Mutations in a minibinder against a DUF2470 domain-containing protein

The target was a DUF2470 domain-containing protein from Mycosphaerellales.

Target sequence: MTADIDPEHAAKDRIIKHMNNDHHDSVIRYLQHYARVPSWKAYDGKVVDISMRALELSCHGNTVTLPFVPPMETWREARERVVIFDKECVEALGVSDVTVKRYLPPTGSYMAPFLIILGTLLVYSQRHWHAEGQLVERAFGSTFARFSYLIQPYLFGGLISIHALEALVFAYFKLAKHSVNVRSPIWWLWTASVVIEGQFAYRRFDDHVQMQRKKQKH

Starting binder sequence: GERHHLTGGEEKERRKREMMEMKMKMMMKVLRTHLRIAATTPNGEDRAFVLYNALFLIWVIWFL

Computed backbone of the complex, before any changes:
Amino acid sequence: MTADIDPEHAAKDRIIKHMNNDHHDSVIRYLQHYARVPSWKAYDGKVVDISMRALELSCHGNTVTLPFVPPMETWREARERVVIFDKECVEALGVSDVTVKRYLPPTGSYMAPFLIILGTLLVYSQRHWHAEGQLVERAFGSTFARFSYLIQPYLFGGLISIHALEALVFAYFKLAKHSVNVRSPIWWLWTASVVIEGQFAYRRFDDHVQMQRKKQKH
Amino acid sequence: GERHHLTGGEEKERRKREMMEMKMKMMMKVLRTHLRIAATTPNGEDRAFVLYNALFLIWVIWFL
């Protein structure tokens, strides 16, 4: 049975796990920049080995080698070397040095706009609810229901159309800029949030980025 | 005080503040205009439609 596990093998395994678990966004950027792999494909990439001379990546059966020049002298240098690779990638790809890895749902001051807009979308999703004798008339009276029926296609259609356009702009300019991969669940959660909340989700996303940036500036 | 060159972050924050002020001015103008029209509208249903239209436009300005 194996008695050959040594401290150096354990150190390599720890670095590989750390890179793949905690810095997978960096691994994706390495594959994008050094191997010209599109981000959605690079999402399957991972670090498979590290030595004093190189970092080895694998993506869809292809191996990519990133040499350390000069070679590392100790394993403690690994962190600095992978950060240098990532800084080069961040600059070359034109992305932000702030990576968004989490979805933040609307809370606090964002809760009210979320509920109001969501409620409007739900109530105005069905025009027949605003017709004579239906739910809106029963709740708010016949005069309001007649008005509401008249504006329903403009309010609902306009809101959805503008928020969908905003979601496309957000995904292209904000999510990609902050290394949010289209295959990540948070890409879809943030995009869906923009479809519902419009500018308020943009603001919430920007608040998150600013908070994270302040933590990185010590 | 002397005016200083704004950084990119400060310029973005100033534009956000100006946009909010513009929205507030637009909503107030919508409200005042529709209240004036409502005050001179004798039919009750027409008057209600004027006021609902004001609320609709204010909603659009704020939440769009």

None of these binders was made or tested; all structures and binding effects are predictions.

The first step was K16->H, in the binder's first helix, where the lysine had no lasting contact with the target. The variant was set against the starting design, and its predicted binding was superior. H16 packed against target R203, probably because a largely neutral ring suits an arginine neighbor better than a positive lysine does. This variant became the working design.

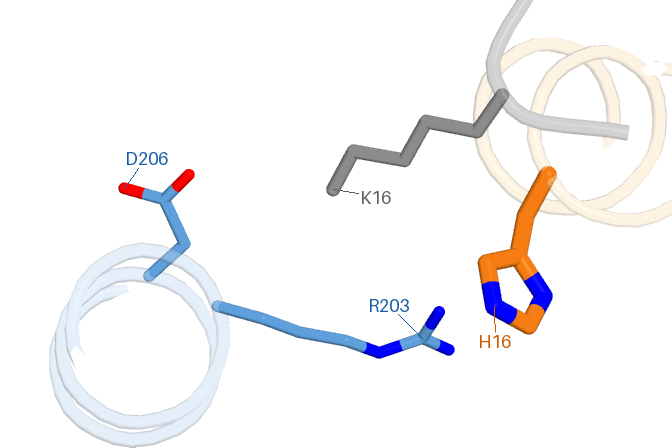
K16->H is shown with target R203 and D206, with the old side chain in gray, the new one in orange and target residues in blue. These views use one predicted model apiece and draw its polar contacts as dashes; the text follows the consensus of the predictions, so the two can differ.

Step 2 made W59->L in the binder's second helix, where the tryptophan lay against target I116, I117, T120, L155 and L159. Under this mutation, predicted binding was far worse, and W59 stayed. The variant could not be placed reliably on the target. Leucine is hydrophobic too, so this patch may need the breadth of an aromatic ring.

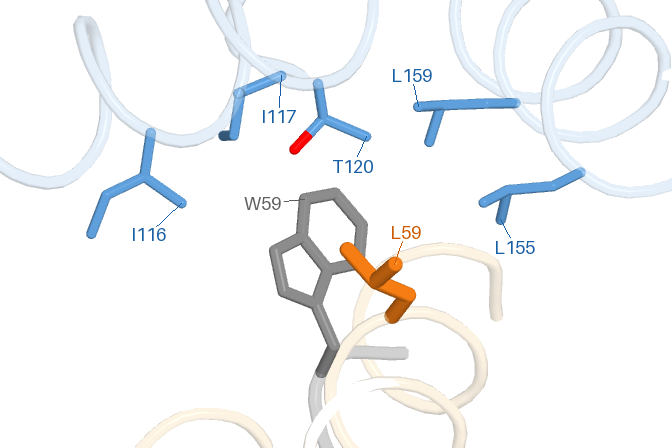
W59->L is shown with target I116, I117, T120, L155 and L159.

Step 3, Y52->V, replaced a second-helix tyrosine that rested on target T143, F144 and F147. The change was predicted to hurt binding severely and was dropped. No dependable bound structure emerged. A short, branched valine probably could not reach the target's phenylalanines, and it is also less suited to a helix.

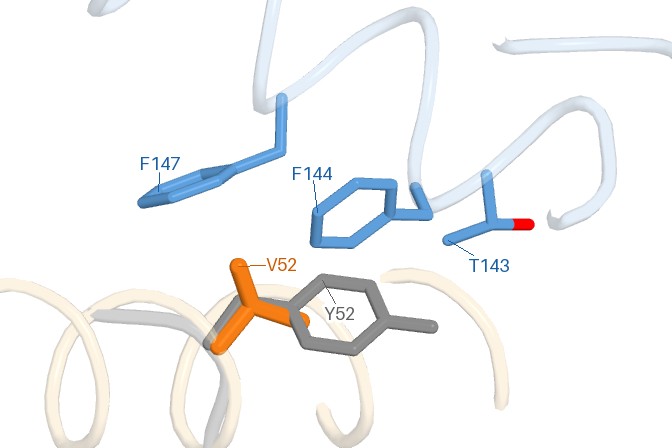
Y52->V is laid onto the earlier design's pose, beside target T143, F144 and F147.

Step 4 made E45->G in the second helix, where the glutamate formed a salt bridge with target R146. Relative to the working design, the modelled interaction was far weaker, so E45 was retained. The binder's position became uncertain. Glycine removes the charge and tends to loosen a helix, and either effect could have been responsible.

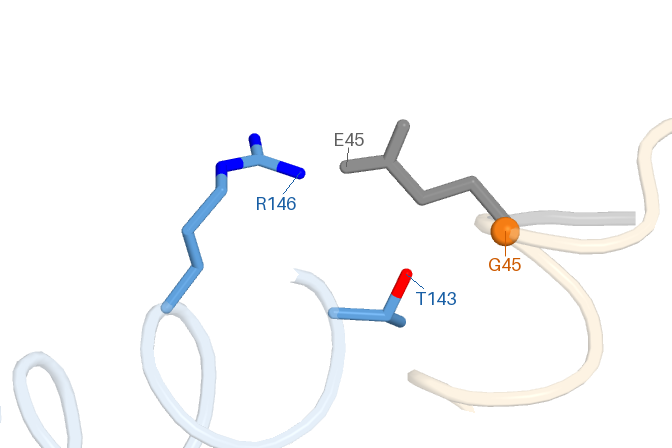
E45->G is laid onto the earlier design's pose, beside target T143 and R146.

Step 5 combined H16->R and Y52->G. The histidine had touched target R203, and the tyrosine target T143, F144 and F147. Compared with the working design, the variant was far inferior in predicted binding and was discarded. It had no well-defined placement. Loss of the ring at 52 would fit the valine result, but R16 might also have repelled target R203, and the effects could not be separated.

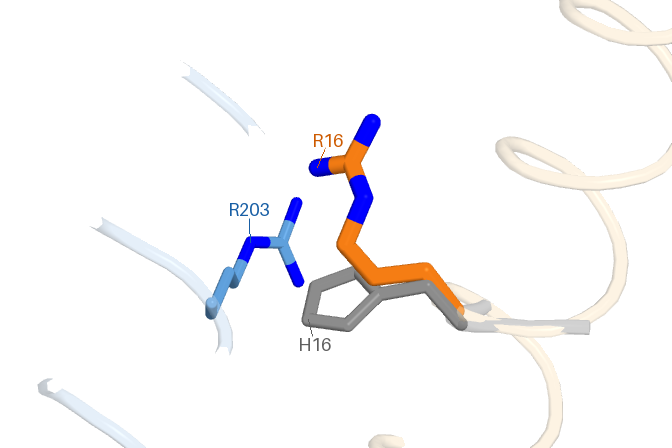
H16->R is laid onto the earlier design's pose, beside target R203.

Step 6 paired F49->Q with F56->M in the second helix. F49 had packed against target T143, R146 and F147, and F56 against target F147, I151 and L155. Under these mutations, computed binding was much worse, and both phenylalanines were kept. No trustworthy complex was obtained. Stripping aromatic surface from around target F147 was a plausible cause, although neither mutation was tried alone.

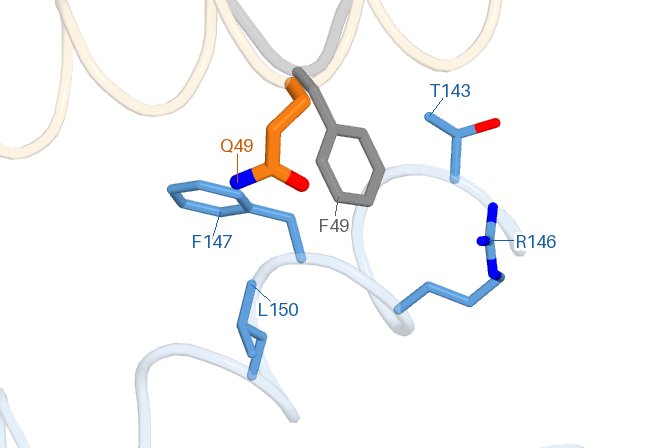
F49->Q is laid onto the earlier design's pose, beside target T143, R146, F147 and L150.

Step 7 made E45->K and F63->I, toward opposite ends of the second helix. E45 had paired with target R146, while F63 had covered target P113, I116, I117 and F200. The combined change hurt predicted binding badly and was rejected. The new contacts could not be established. A positive lysine facing the arginine could account for the loss, leaving the effect of isoleucine unknown.

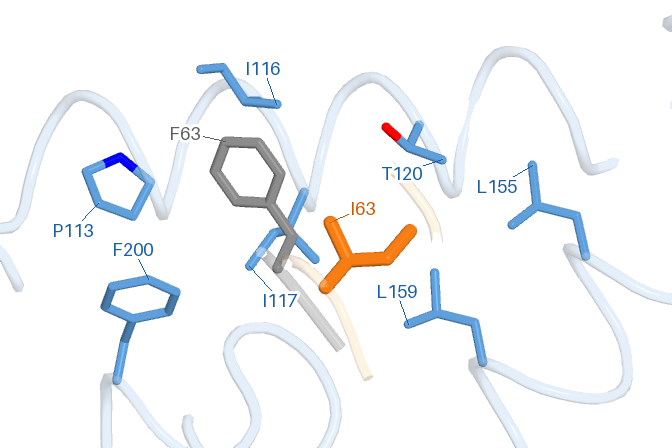
F63->I is shown with nearby target residues, including P113, I116, I117 and F200.

Step 8, E45->Q, gave the partner of target R146 a neutral side chain of similar size. It made the predicted interaction far weaker than that of the working design, and the glutamate remained. The binder again lacked a reliable position. Since glutamine keeps the shape and fits well in helices, loss of the negative charge best explained the glycine, lysine and glutamine results together.

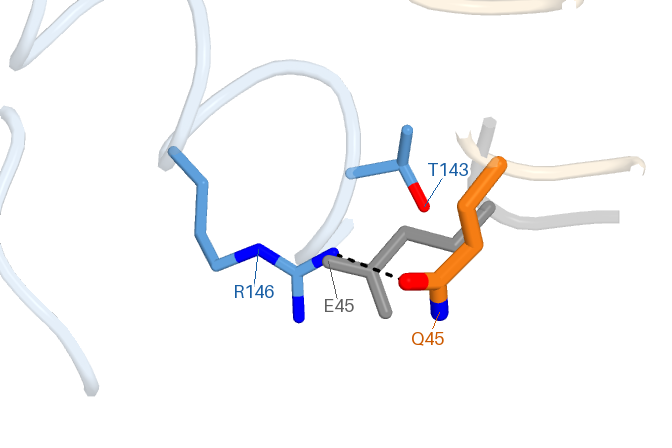
E45->Q is shown with target T143 and R146.

Step 9 introduced E2->W in the binder's N-terminal loop, where the glutamate made no persistent target contact. Set against the working design, the variant was essentially indistinguishable in predicted binding and was not adopted. The tryptophan found no steady partner either, which suggested that this position lay outside the interface.

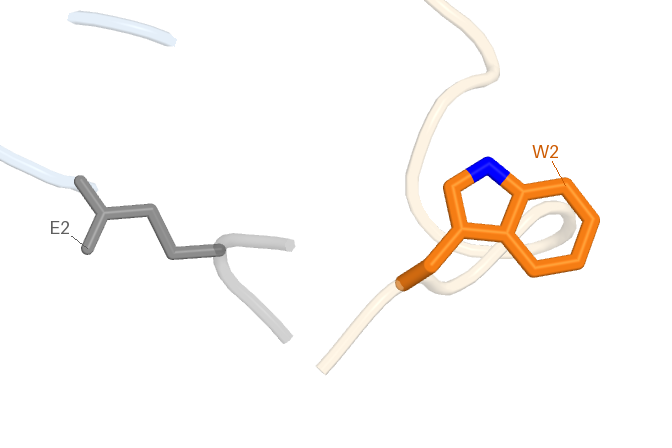
E2->W is shown with the old binder laid onto the new pose and no target residue near enough to draw.

Step 10 combined K12->L in the first helix with F63->A in the second. K12 had only grazed target D206, whereas F63 had lain against target P113, I116, I117 and F200. Under this pair, predicted binding was better, and both mutations entered the working design.

L12 packed against target D206. A63 touched target I117 and L159, and its backbone formed a hydrogen bond to target H163. Nearby, binder W62 gained contact with target P113, I116 and I117, while binder L64 lost contact with target L159. The small alanine may have let the tryptophan take over surface vacated by the phenylalanine, but the gain could not be assigned to either mutation alone.

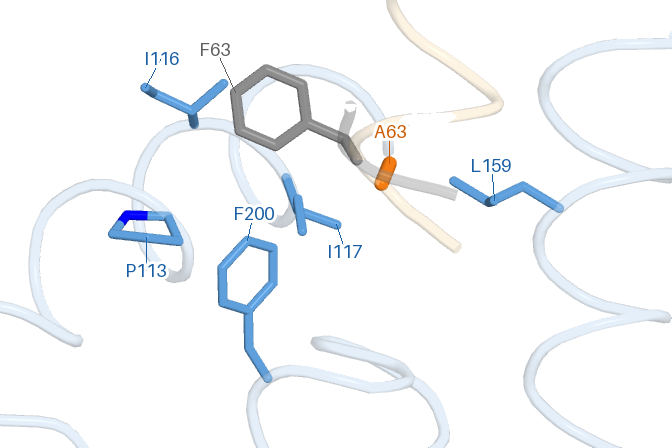
F63->A is shown with target P113, I116, I117, L159 and F200.

Step 11, A63->Q, replaced the alanine that now met target I117, L159 and H163. The change was predicted to hurt binding, so A63 stayed. Glutamine still touched I117 and L159 and hydrogen-bonded to H163, but binder L64 lost a backbone-to-backbone hydrogen bond with target Q199. The longer side chain may have displaced the end of the binder.

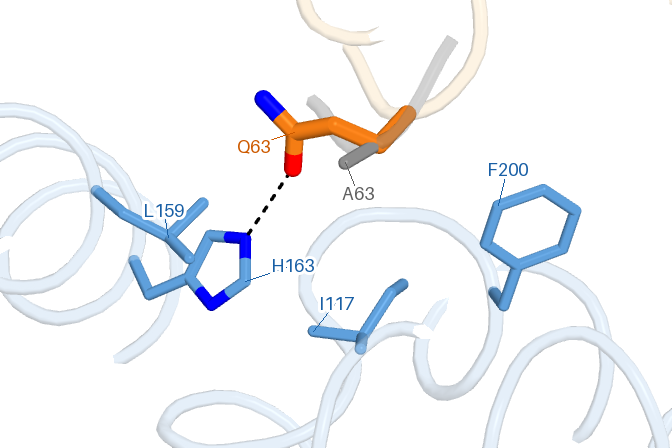
A63->Q is shown with target I117, L159, H163 and F200.

Step 12 joined G8->I in the first helix with L64->D at the C-terminus. G8 had no regular target contact, while L64 packed against target I162 and made the backbone bond to target Q199. Relative to the working design, the computed interaction was much weaker, and neither mutation was kept. The bound arrangement was uncertain. A charge beside the hydrophobic I162 was a likely cause, though a contribution from I8 could not be excluded.

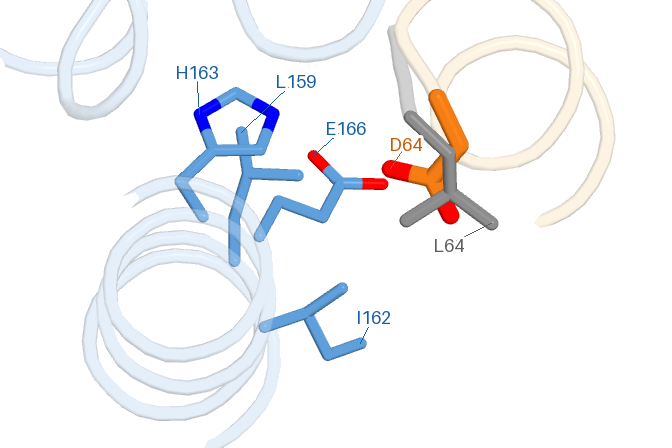
L64->D is laid onto the earlier design's pose, beside target L159, I162, H163 and E166.

Step 13 was W59->F, at a second-helix position that by now touched target I117, T120, L155 and L159. When the variant was set against the working design, its predicted binding was superior, and F59 was carried forward. The phenylalanine packed against only T120 and L155, so the contacts alone did not explain the gain. Together with the leucine result, it suggested that the site favored an aromatic ring, with the smaller ring perhaps fitting more easily.

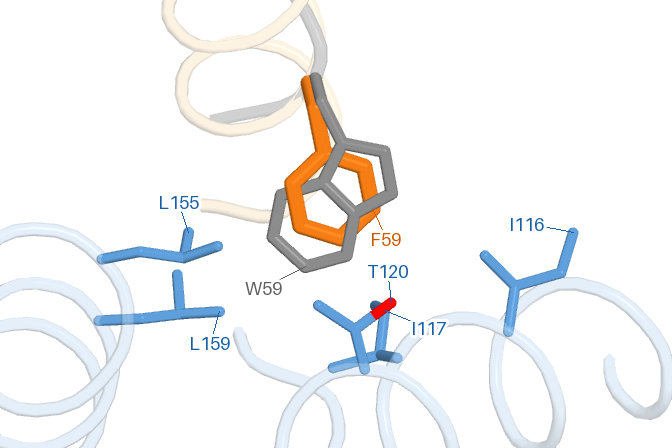
W59->F is shown with target I116, I117, T120, L155 and L159.

Step 14 made E13->L in the first helix and W62->K in the second. E13 had formed a salt bridge with target R203 while lying near the like-charged target D207, and W62 had rested on target P113, I116, I117 and F200. Under these mutations, modelled binding was far worse, and both were discarded. No reliable placement was found. The lost salt bridge, a lysine on a hydrophobic patch, or both could have been responsible.

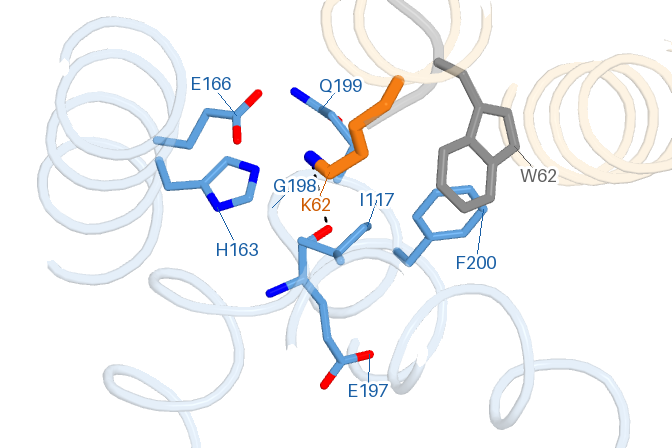
W62->K is shown with nearby target residues, including I117, H163, Q199 and F200.

Step 15, L64->Y, altered only the terminal leucine that met target I162 and the backbone of target Q199. The change hurt predicted binding greatly, and L64 was retained. The variant's contacts could not be read with confidence. Tyrosine is bulkier and more polar than leucine, so this result, like the one involving aspartate, fitted a preference for a moderately sized nonpolar side chain.

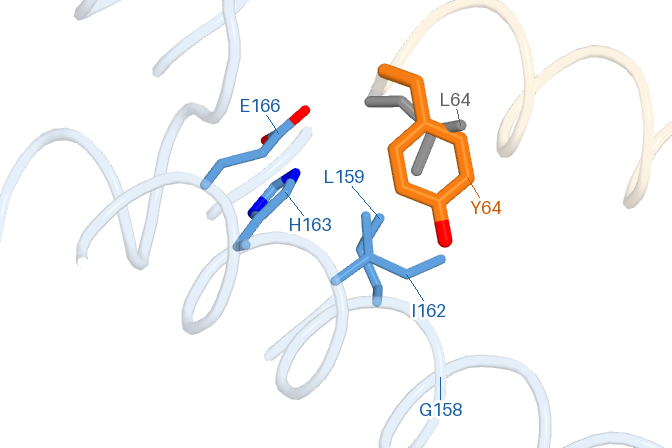
L64->Y is laid onto the earlier design's pose, beside target G158, L159, I162, H163 and E166.

Step 16 combined M19->L and Y52->F. The first-helix methionine had lain against target Q199, and the tyrosine against target T143, F144 and F147. Relative to the working design, the predicted interaction was neither clearly stronger nor weaker, and the pair was not adopted. Both new residues kept the same partners, suggesting that the ring at 52 mattered more than its hydroxyl group.

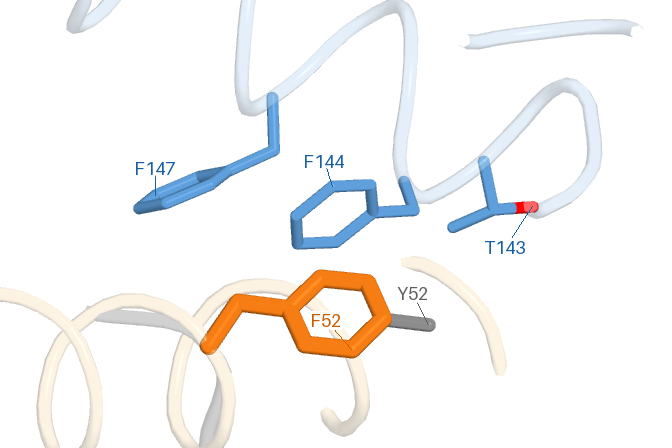
Y52->F is shown with target T143, F144 and F147.

Step 17 applied M19->L alone to the methionine beside target Q199. Compared with the working design, the variant was about equal in predicted binding, so M19 stayed. Leucine preserved the Q199 contact, and binder H16 gained packing against target Y202 without evident benefit. This implied that Y52->F had also been roughly neutral.

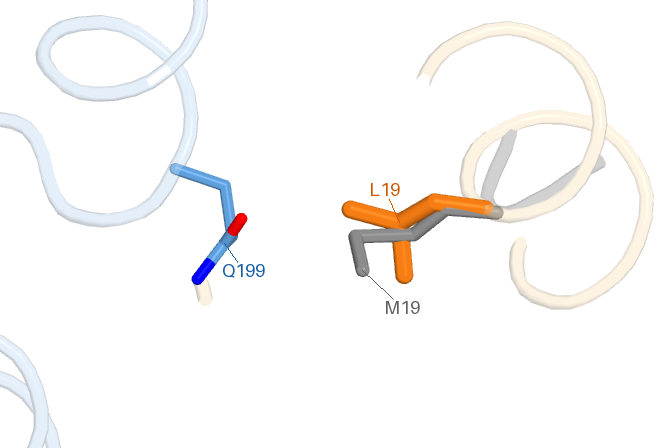
M19->L is shown with target Q199.

The best design of the series carried K12->L, K16->H, W59->F and F63->A. Its predicted binding was far better than that of the starting design, and its interface was modelled with confidence.

Final binder sequence: GERHHLTGGEELERRHREMMEMKMKMMMKVLRTHLRIAATTPNGEDRAFVLYNALFLIFVIWAL

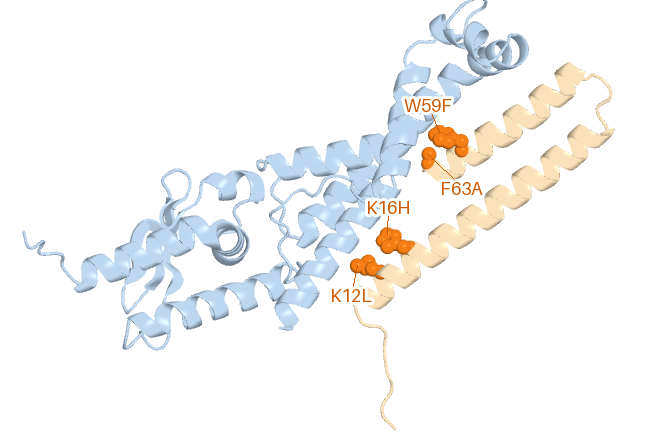
The whole final complex is shown with the target in pale blue, the binder in pale orange and the side chains that differ from the start as orange spheres.

For this target, the predictions favored a row of aromatic residues along the binder's second helix. F49, Y52 and F56 gathered around target F147, although 49 and 56 were only changed together. Position 52 accepted tyrosine or phenylalanine, and 59 did best with phenylalanine against target T120 and L155. One end of the row needed a negative charge at 45, facing target R146. At the other, the favored arrangement was W62 on the hydrophobic patch around target I116, a small alanine at 63, and leucine at 64 against target I162, with its backbone bonded to target Q199.

On the first helix, the predictions favored histidine over lysine at 16, beside target R203, and accepted methionine or leucine at 19. Support for binder L12 and E13 came only from paired mutations. The changes to avoid were removing the charge at 45, giving up the ring at 52 or 59, and placing glutamine at 63 or tyrosine at 64. Charged side chains at 62 and 64 were probably unfavorable as well.